The target is a NIL domain-containing protein.

Target sequence: MSRMRVKITFPKEKVTEPLIYMVGQNFQVVTNIRRANIDEYAGWVILEIDGQPTEIERAIDWLQKKGVRVDPVEGTVVEG

Starting nanobody, numbered sequentially along the chain: QVQLQESGGGLVQPGGSLRLSCAASGFFDGEYIMYWVRQAPEKGLEWVSTIFRRLGLKYYKDSVKGRFTVSRDNAKNTLYLQMNSLKPEDAAQYYCARGLGMGFYVEYRGQGTQVTVSS

All structures and binding outcomes here are computed predictions, not measurements.

## Trial 1: CDR1 and CDR3

Problem: Would the binder changes E31L and Y105M improve on our baseline, the starting design?

Solution: No, a large setback is predicted. Binder Glu31 hydrogen-bonds to target Thr54, which leucine's side chain cannot do, and binder Tyr105 rests against target Val78 and Gly80. The variant cannot be placed reliably, and neither change can be blamed alone.

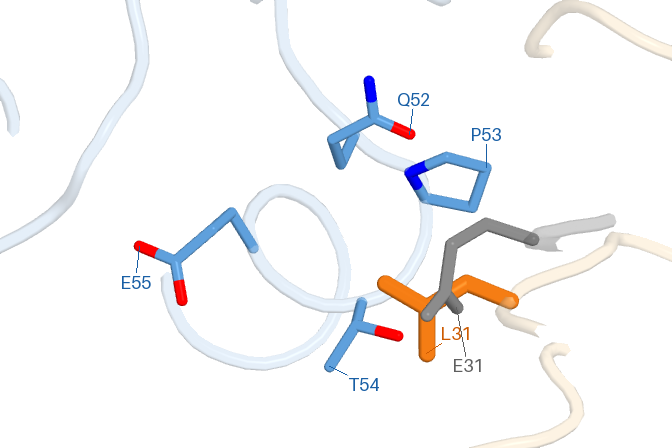
E31L near target Pro53 and Thr54, with the old side chain gray, the new one orange and target residues blue. In every panel, a dashed line is a polar contact in that particular model; only those that persist from model to model count as bonds in the text.

## Trial 2: CDR2 and CDR3

Problem: Could F52T, L55S and V106F boost binding?

Solution: No, predicted binding drops sharply. Binder Phe52 and Leu55 cover the target helix around Glu57, while binder Val106 meets target Val77. Smaller polar residues may leave that helix exposed, but there is no dependable structure to check.

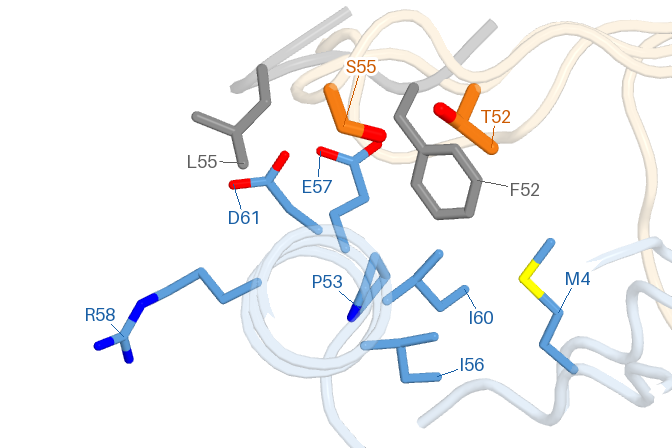
F52T and L55S near target Met4, Ile56, Glu57 and Asp61.

## Trial 3: Two tyrosines

Problem: Which binds more tightly, the baseline or the variant with I33Y and F104Y?

Solution: The baseline, by a wide predicted margin. Binder Ile33 touches target Pro53, and binder Phe104 lies along the target loop from Val73 to Val77. Either tyrosine could crowd its site, though the variant's position is uncertain.

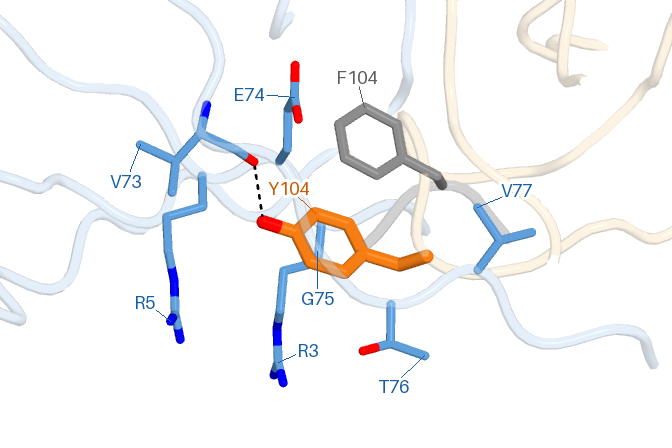
F104Y near target Arg3 and Val73 through Val77.

## Trial 4: Aspartate at 56

Problem: Does G56D make the association less stable?

Solution: Yes, far less stable in the prediction, with no clear binding arrangement. In the baseline, the backbone of CDR2 Gly56 hydrogen-bonds to target Glu57. Aspartate might repel that acid, or the loop might simply need glycine's small size and flexibility.

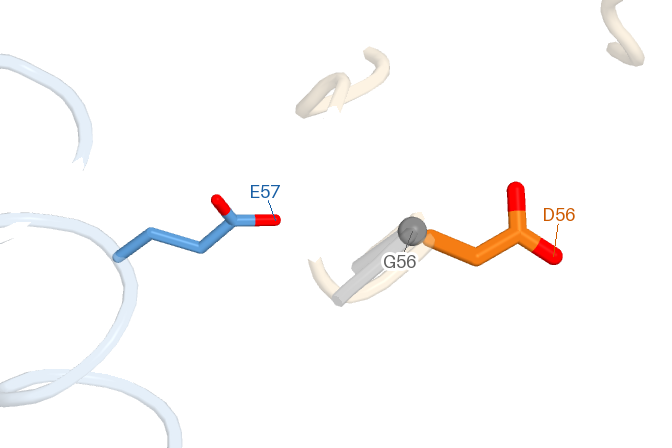
G56D beside target Glu57.

## Trial 5: All three CDRs

Problem: How does the variant with I33Y, Y59F and L100I compare with the baseline in affinity?

Solution: It is predicted to match closely, and is not kept. Binder Tyr33 still meets target Pro53, and binder Ile100 retains the backbone bond to target Ser2. Binder Phe59 stays on target Pro72 but lacks the hydroxyl that reached Gln64. Since I33Y is tolerated here, F104Y becomes the likelier culprit in trial 3.

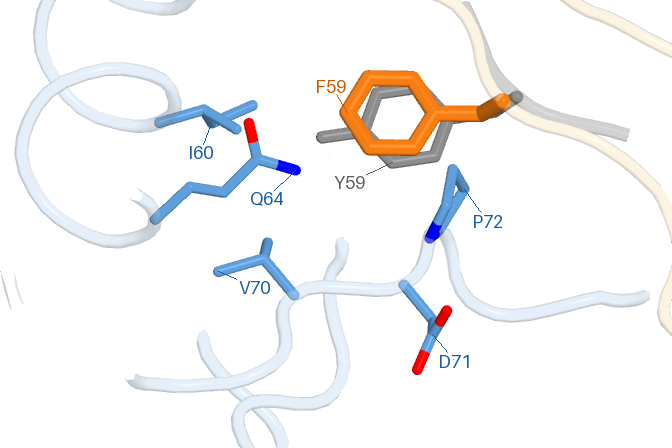
Y59F near target Gln64 and Pro72.

## Trial 6: Serine at 55

Problem: How does L55S affect recognition of the target?

Solution: Predicted recognition suffers badly. CDR2 Leu55 lies against target Glu57 and Asp61, and serine is probably too short to replace that packing, although no reliable complex emerges. This change alone could account for trial 2.

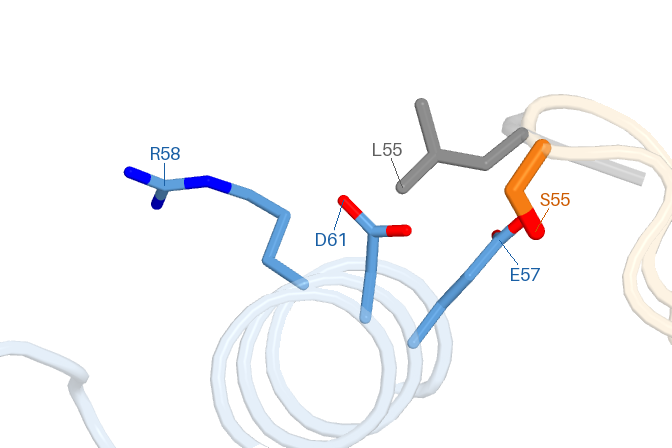
L55S near target Glu57, Arg58 and Asp61.

## Trial 7: Arginine at 56

Problem: Would swapping the baseline for the G56R variant improve our binder?

Solution: No, it is a large predicted setback, with no settled position on the target. A positive charge near target Glu57 fares as poorly as a negative one, suggesting that binder Gly56 matters for space or backbone shape.

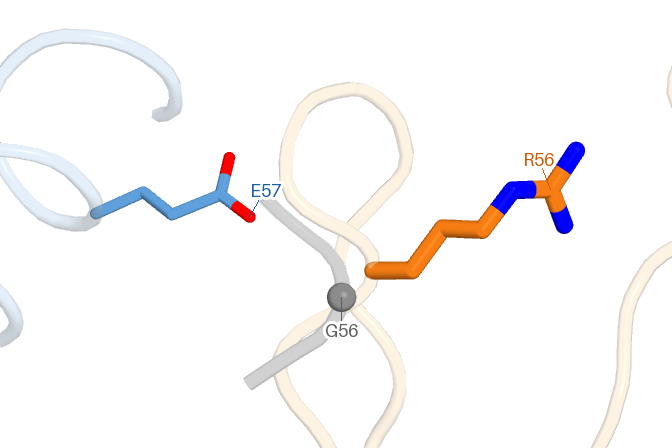
G56R beside target Glu57.

## Trial 8: Positions 56 and 100

Problem: Could G56R together with L100G boost binding?

Solution: No, binding is expected to fall steeply. Binder Gly56 and Leu100 make backbone bonds to target Glu57 and Ser2, respectively, and the new contacts cannot be trusted. G56R is already damaging alone, so we learn little about L100G.

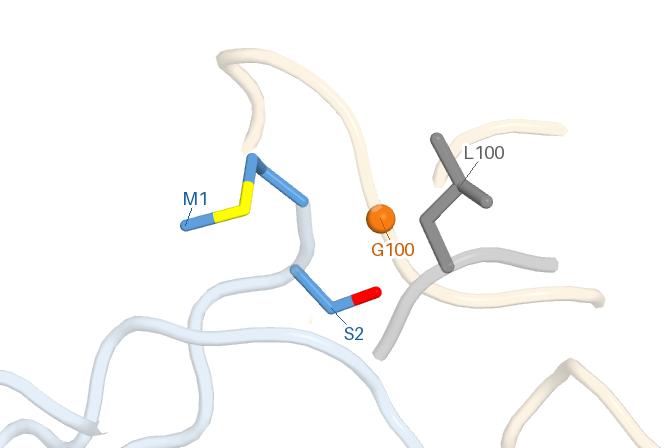
L100G near target Met1 and Ser2.

## Trial 9: Two CDR2 arginines

Problem: Compare the variant carrying R53Q and R54Y with the baseline: which binds more tightly?

Solution: The variant is predicted to, and it becomes the baseline. Binder Tyr54 keeps the contacts with target Thr54 and Glu57 and adds packing against Arg58. Binder Gln53, like the arginine before it, only grazes target Glu57, while binder Glu31 gains a bond to the backbone of target Thr54. An aromatic face plausibly suits target Arg58 better than another positive charge, but neither change is tested alone.

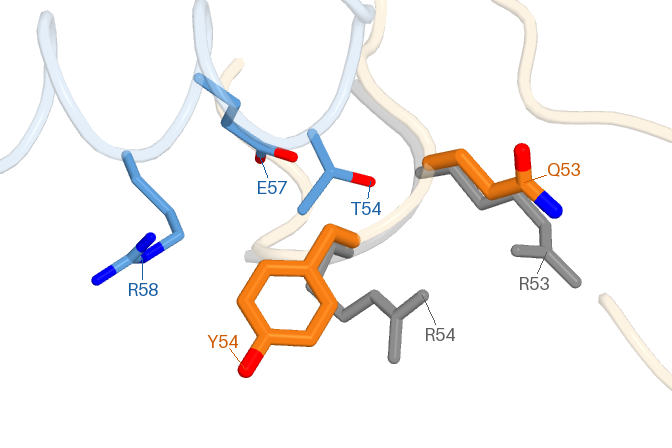
R54Y and R53Q near target Thr54, Glu57 and Arg58.

## Trial 10: Glycine at 57

Problem: Does L57G destabilise the association?

Solution: Yes, the modelled association is much less stable. Binder Gly57 keeps the backbone bond to target Glu57 but loses leucine's packing against Glu57, Ile60 and Asp61. The bond from binder Tyr59 to target Gln64 also goes. New polar contacts elsewhere do not compensate, suggesting that this helix needs side-chain cover.

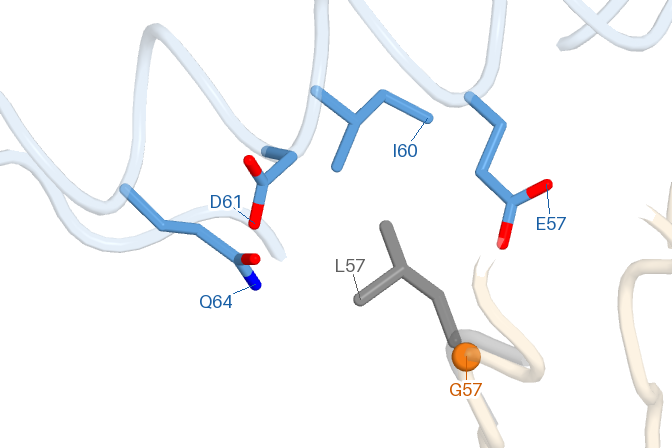
L57G near target Glu57, Ile60 and Asp61.

## Trial 11: Positions 31, 57 and 102

Problem: How does affinity with E31D, L57I and M102Q compare with the baseline's?

Solution: The variant is predicted to outperform the baseline, and replaces it. The shorter binder Asp31 keeps its hydrogen bonds to target Thr54 and now packs there too, while binder Ile57 preserves leucine's contacts. Binder Gln102 gives up methionine's packing on target Met4 and Pro72, but neighbouring Gly101 gains a backbone bond to target Arg3. We cannot assign the gain to one change.

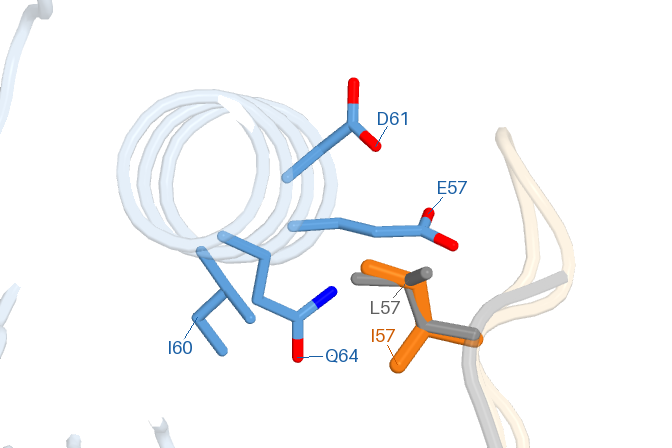
L57I near target Glu57, Ile60 and Asp61.

## Trial 12: Isoleucine at 58

Problem: What does K58I do to recognition?

Solution: Predicted recognition improves, and the change joins the baseline. Neither residue at this CDR2 position steadily touches the target. Binder Tyr59 regains its bond to target Gln64, lost in trial 11, while binder Gly101 loses its bond to target Arg3. The contacts do not clearly explain the gain, which may come indirectly through CDR2's shape.

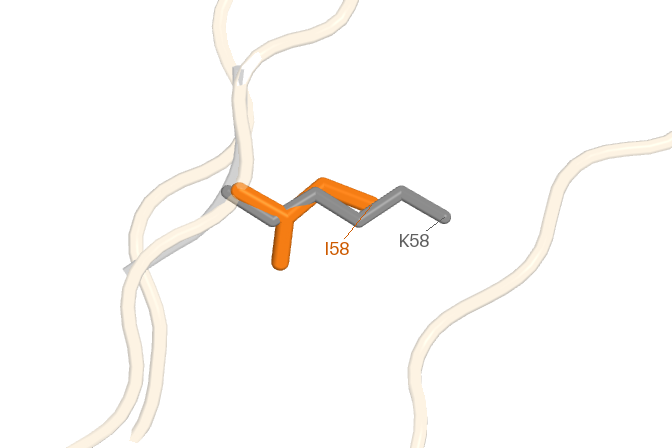
K58I, with no target residue close enough to be drawn.

## Trial 13: Positions 33, 55 and 57

Problem: Would adopting I33N, L55I and I57M improve our binder?

Solution: No, the prediction is a major setback, without a trustworthy complex. All three original side chains lie on the target helix between Pro53 and Asp61. Added polarity or altered shape may spoil that fit.

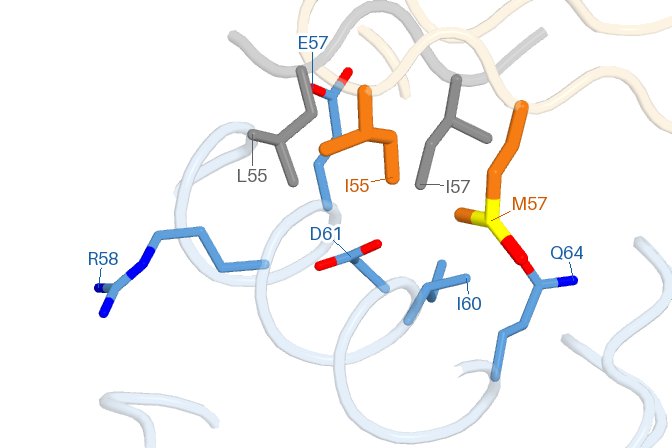
I57M and L55I near target Glu57, Ile60 and Asp61.

## Trial 14: Asparagine at 55

Problem: Could L55N strengthen binding?

Solution: No, computed binding is far weaker. Binder Asn55 still contacts target Glu57 but trades packing on Asp61 for a hydrogen bond, and binder Tyr59 loses its bond to target Gln64. Leucine's nonpolar bulk seems worth more than a polar contact, perhaps because polar groups must shed water to pair.

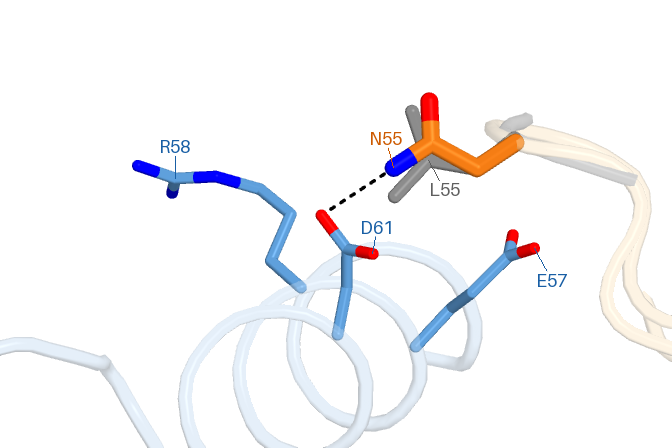
L55N near target Glu57, Arg58 and Asp61.

## Trial 15: Three CDR2 positions

Problem: Which binds more tightly, the baseline or the variant with Y54S, I57N and Y59Q?

Solution: The baseline is predicted to, by far. Binder Tyr54, Ile57 and Tyr59 together cover the target helix and reach Met4 and Pro72. The polar replacements probably strip away much of this packing, though their placement is unresolved.

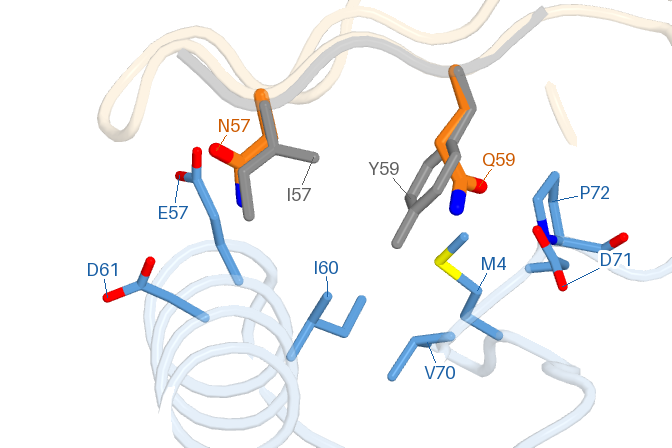
Y59Q and I57N, laid onto the earlier design's pose, near target Met4, Ile60 and Pro72.

## Trial 16: Serine at 55 revisited

Problem: Does L55S make the association less stable in the current baseline?

Solution: Yes, predicted stability falls sharply, again with no convincing arrangement. The changes adopted since trial 6 apparently do not relieve the need for binder Leu55 against target Glu57 and Asp61.

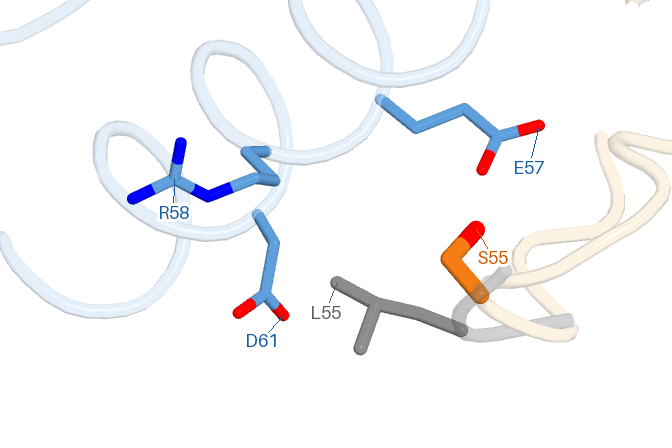
L55S beside target Glu57, Arg58 and Asp61.

## Trial 17: Two CDR3 glycines

Problem: How does the variant with G101Y and G103R compare with the baseline in affinity?

Solution: Its predicted affinity falls far short. Both glycines only brush the target. Binder Tyr101 now meets target Ser2, Met4 and Pro53 and hydrogen-bonds to Glu57, while binder Arg103 finds no lasting partner. Binder Asp31, however, loses its hold on target Thr54, so the added bulk may displace a more valuable contact.

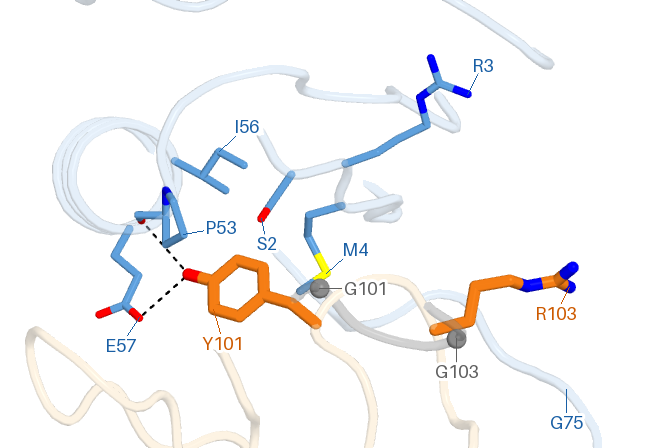
G101Y and G103R near target Ser2, Met4, Pro53, Glu57 and Gly75.

## Trial 18: Three CDR3 positions

Problem: How do Q102I, F104R and V106Y affect recognition?

Solution: Predicted recognition suffers. Binder Arg104 loses phenylalanine's packing, now on target Arg3, and its backbone bond to Val78. Binder Tyr106 keeps its backbone bonds and adds contact with target Val77, while binder position 102 stays peripheral. The losses at 104 may contribute, but that change is not isolated.

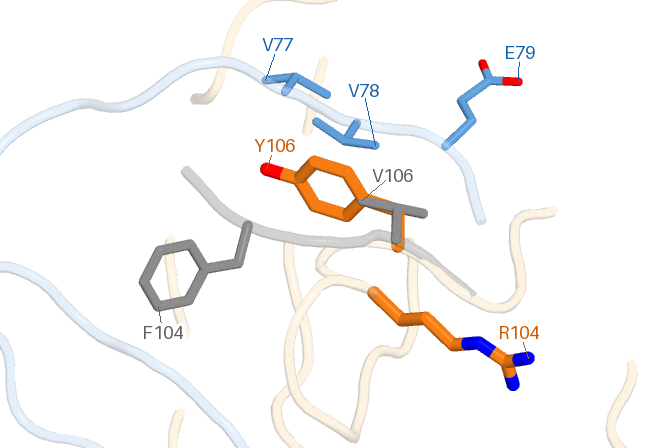
F104R and V106Y near target Val77, Val78 and Glu79, with the old binder laid onto the new pose.

## Trial 19: Two CDR3 aromatics

Problem: Would swapping in F104R and Y105D improve on the baseline?

Solution: No, it is a predicted lateral move, and the baseline stays. Binder Phe104 and Tyr105 contact target Arg3, Val78 and Gly80, whereas their replacements only skim the target loop. The contacts do not explain this tolerance, but it cautions against blaming F104R alone for trial 18.

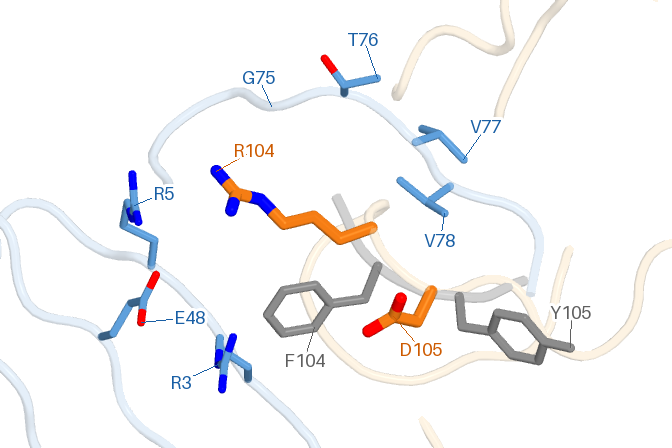
F104R and Y105D near target Arg3, Gly75, Val77 and Val78.

## What this target wants

The best design carries E31D, R53Q, R54Y, L57I, K58I and M102Q, and is predicted to bind far better than the start.

Final sequence: QVQLQESGGGLVQPGGSLRLSCAASGFFDGDYIMYWVRQAPEKGLEWVSTIFQYLGIIYYKDSVKGRFTVSRDNAKNTLYLQMNSLKPEDAAQYYCARGLGQGFYVEYRGQGTQVTVSS

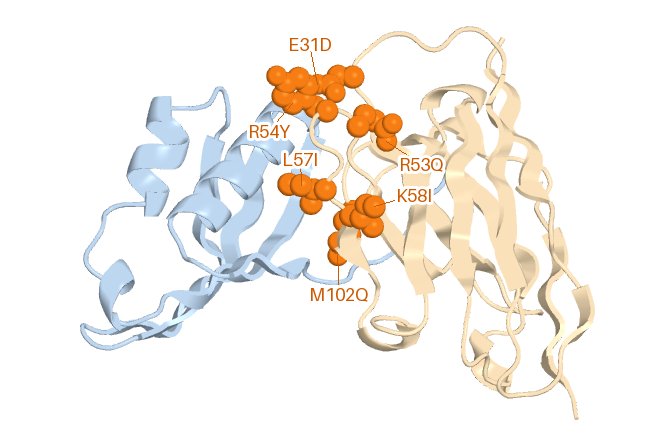
The whole final complex, target pale blue and binder pale orange, with side chains that differ from the start as orange spheres.

The predictions favor a CDR2 whose backbone at positions 54 to 57 bonds to target Glu57 while its side chains cover the surrounding helix. The clearest preferences are leucine at binder position 55, glycine at 56 and a branched nonpolar residue at 57. Aromatic Phe52, Tyr54 and Tyr59 extend the binder's packing, and its Ile58 seems to help indirectly. An acidic residue at binder position 31 holds target Thr54.

Along the target's terminal loop, binder positions 104 and 106 supply backbone bonds. Framework Val37, Leu45 and Trp47 add nonpolar packing, and binder Lys61 and Arg109 pair with target Glu74 and Glu79, although no trial tests these framework residues.

The predictions disfavor small polar residues at binder position 55, either charge at 56, removing the side chain at 57, and enlarging Gly101 and Gly103 together.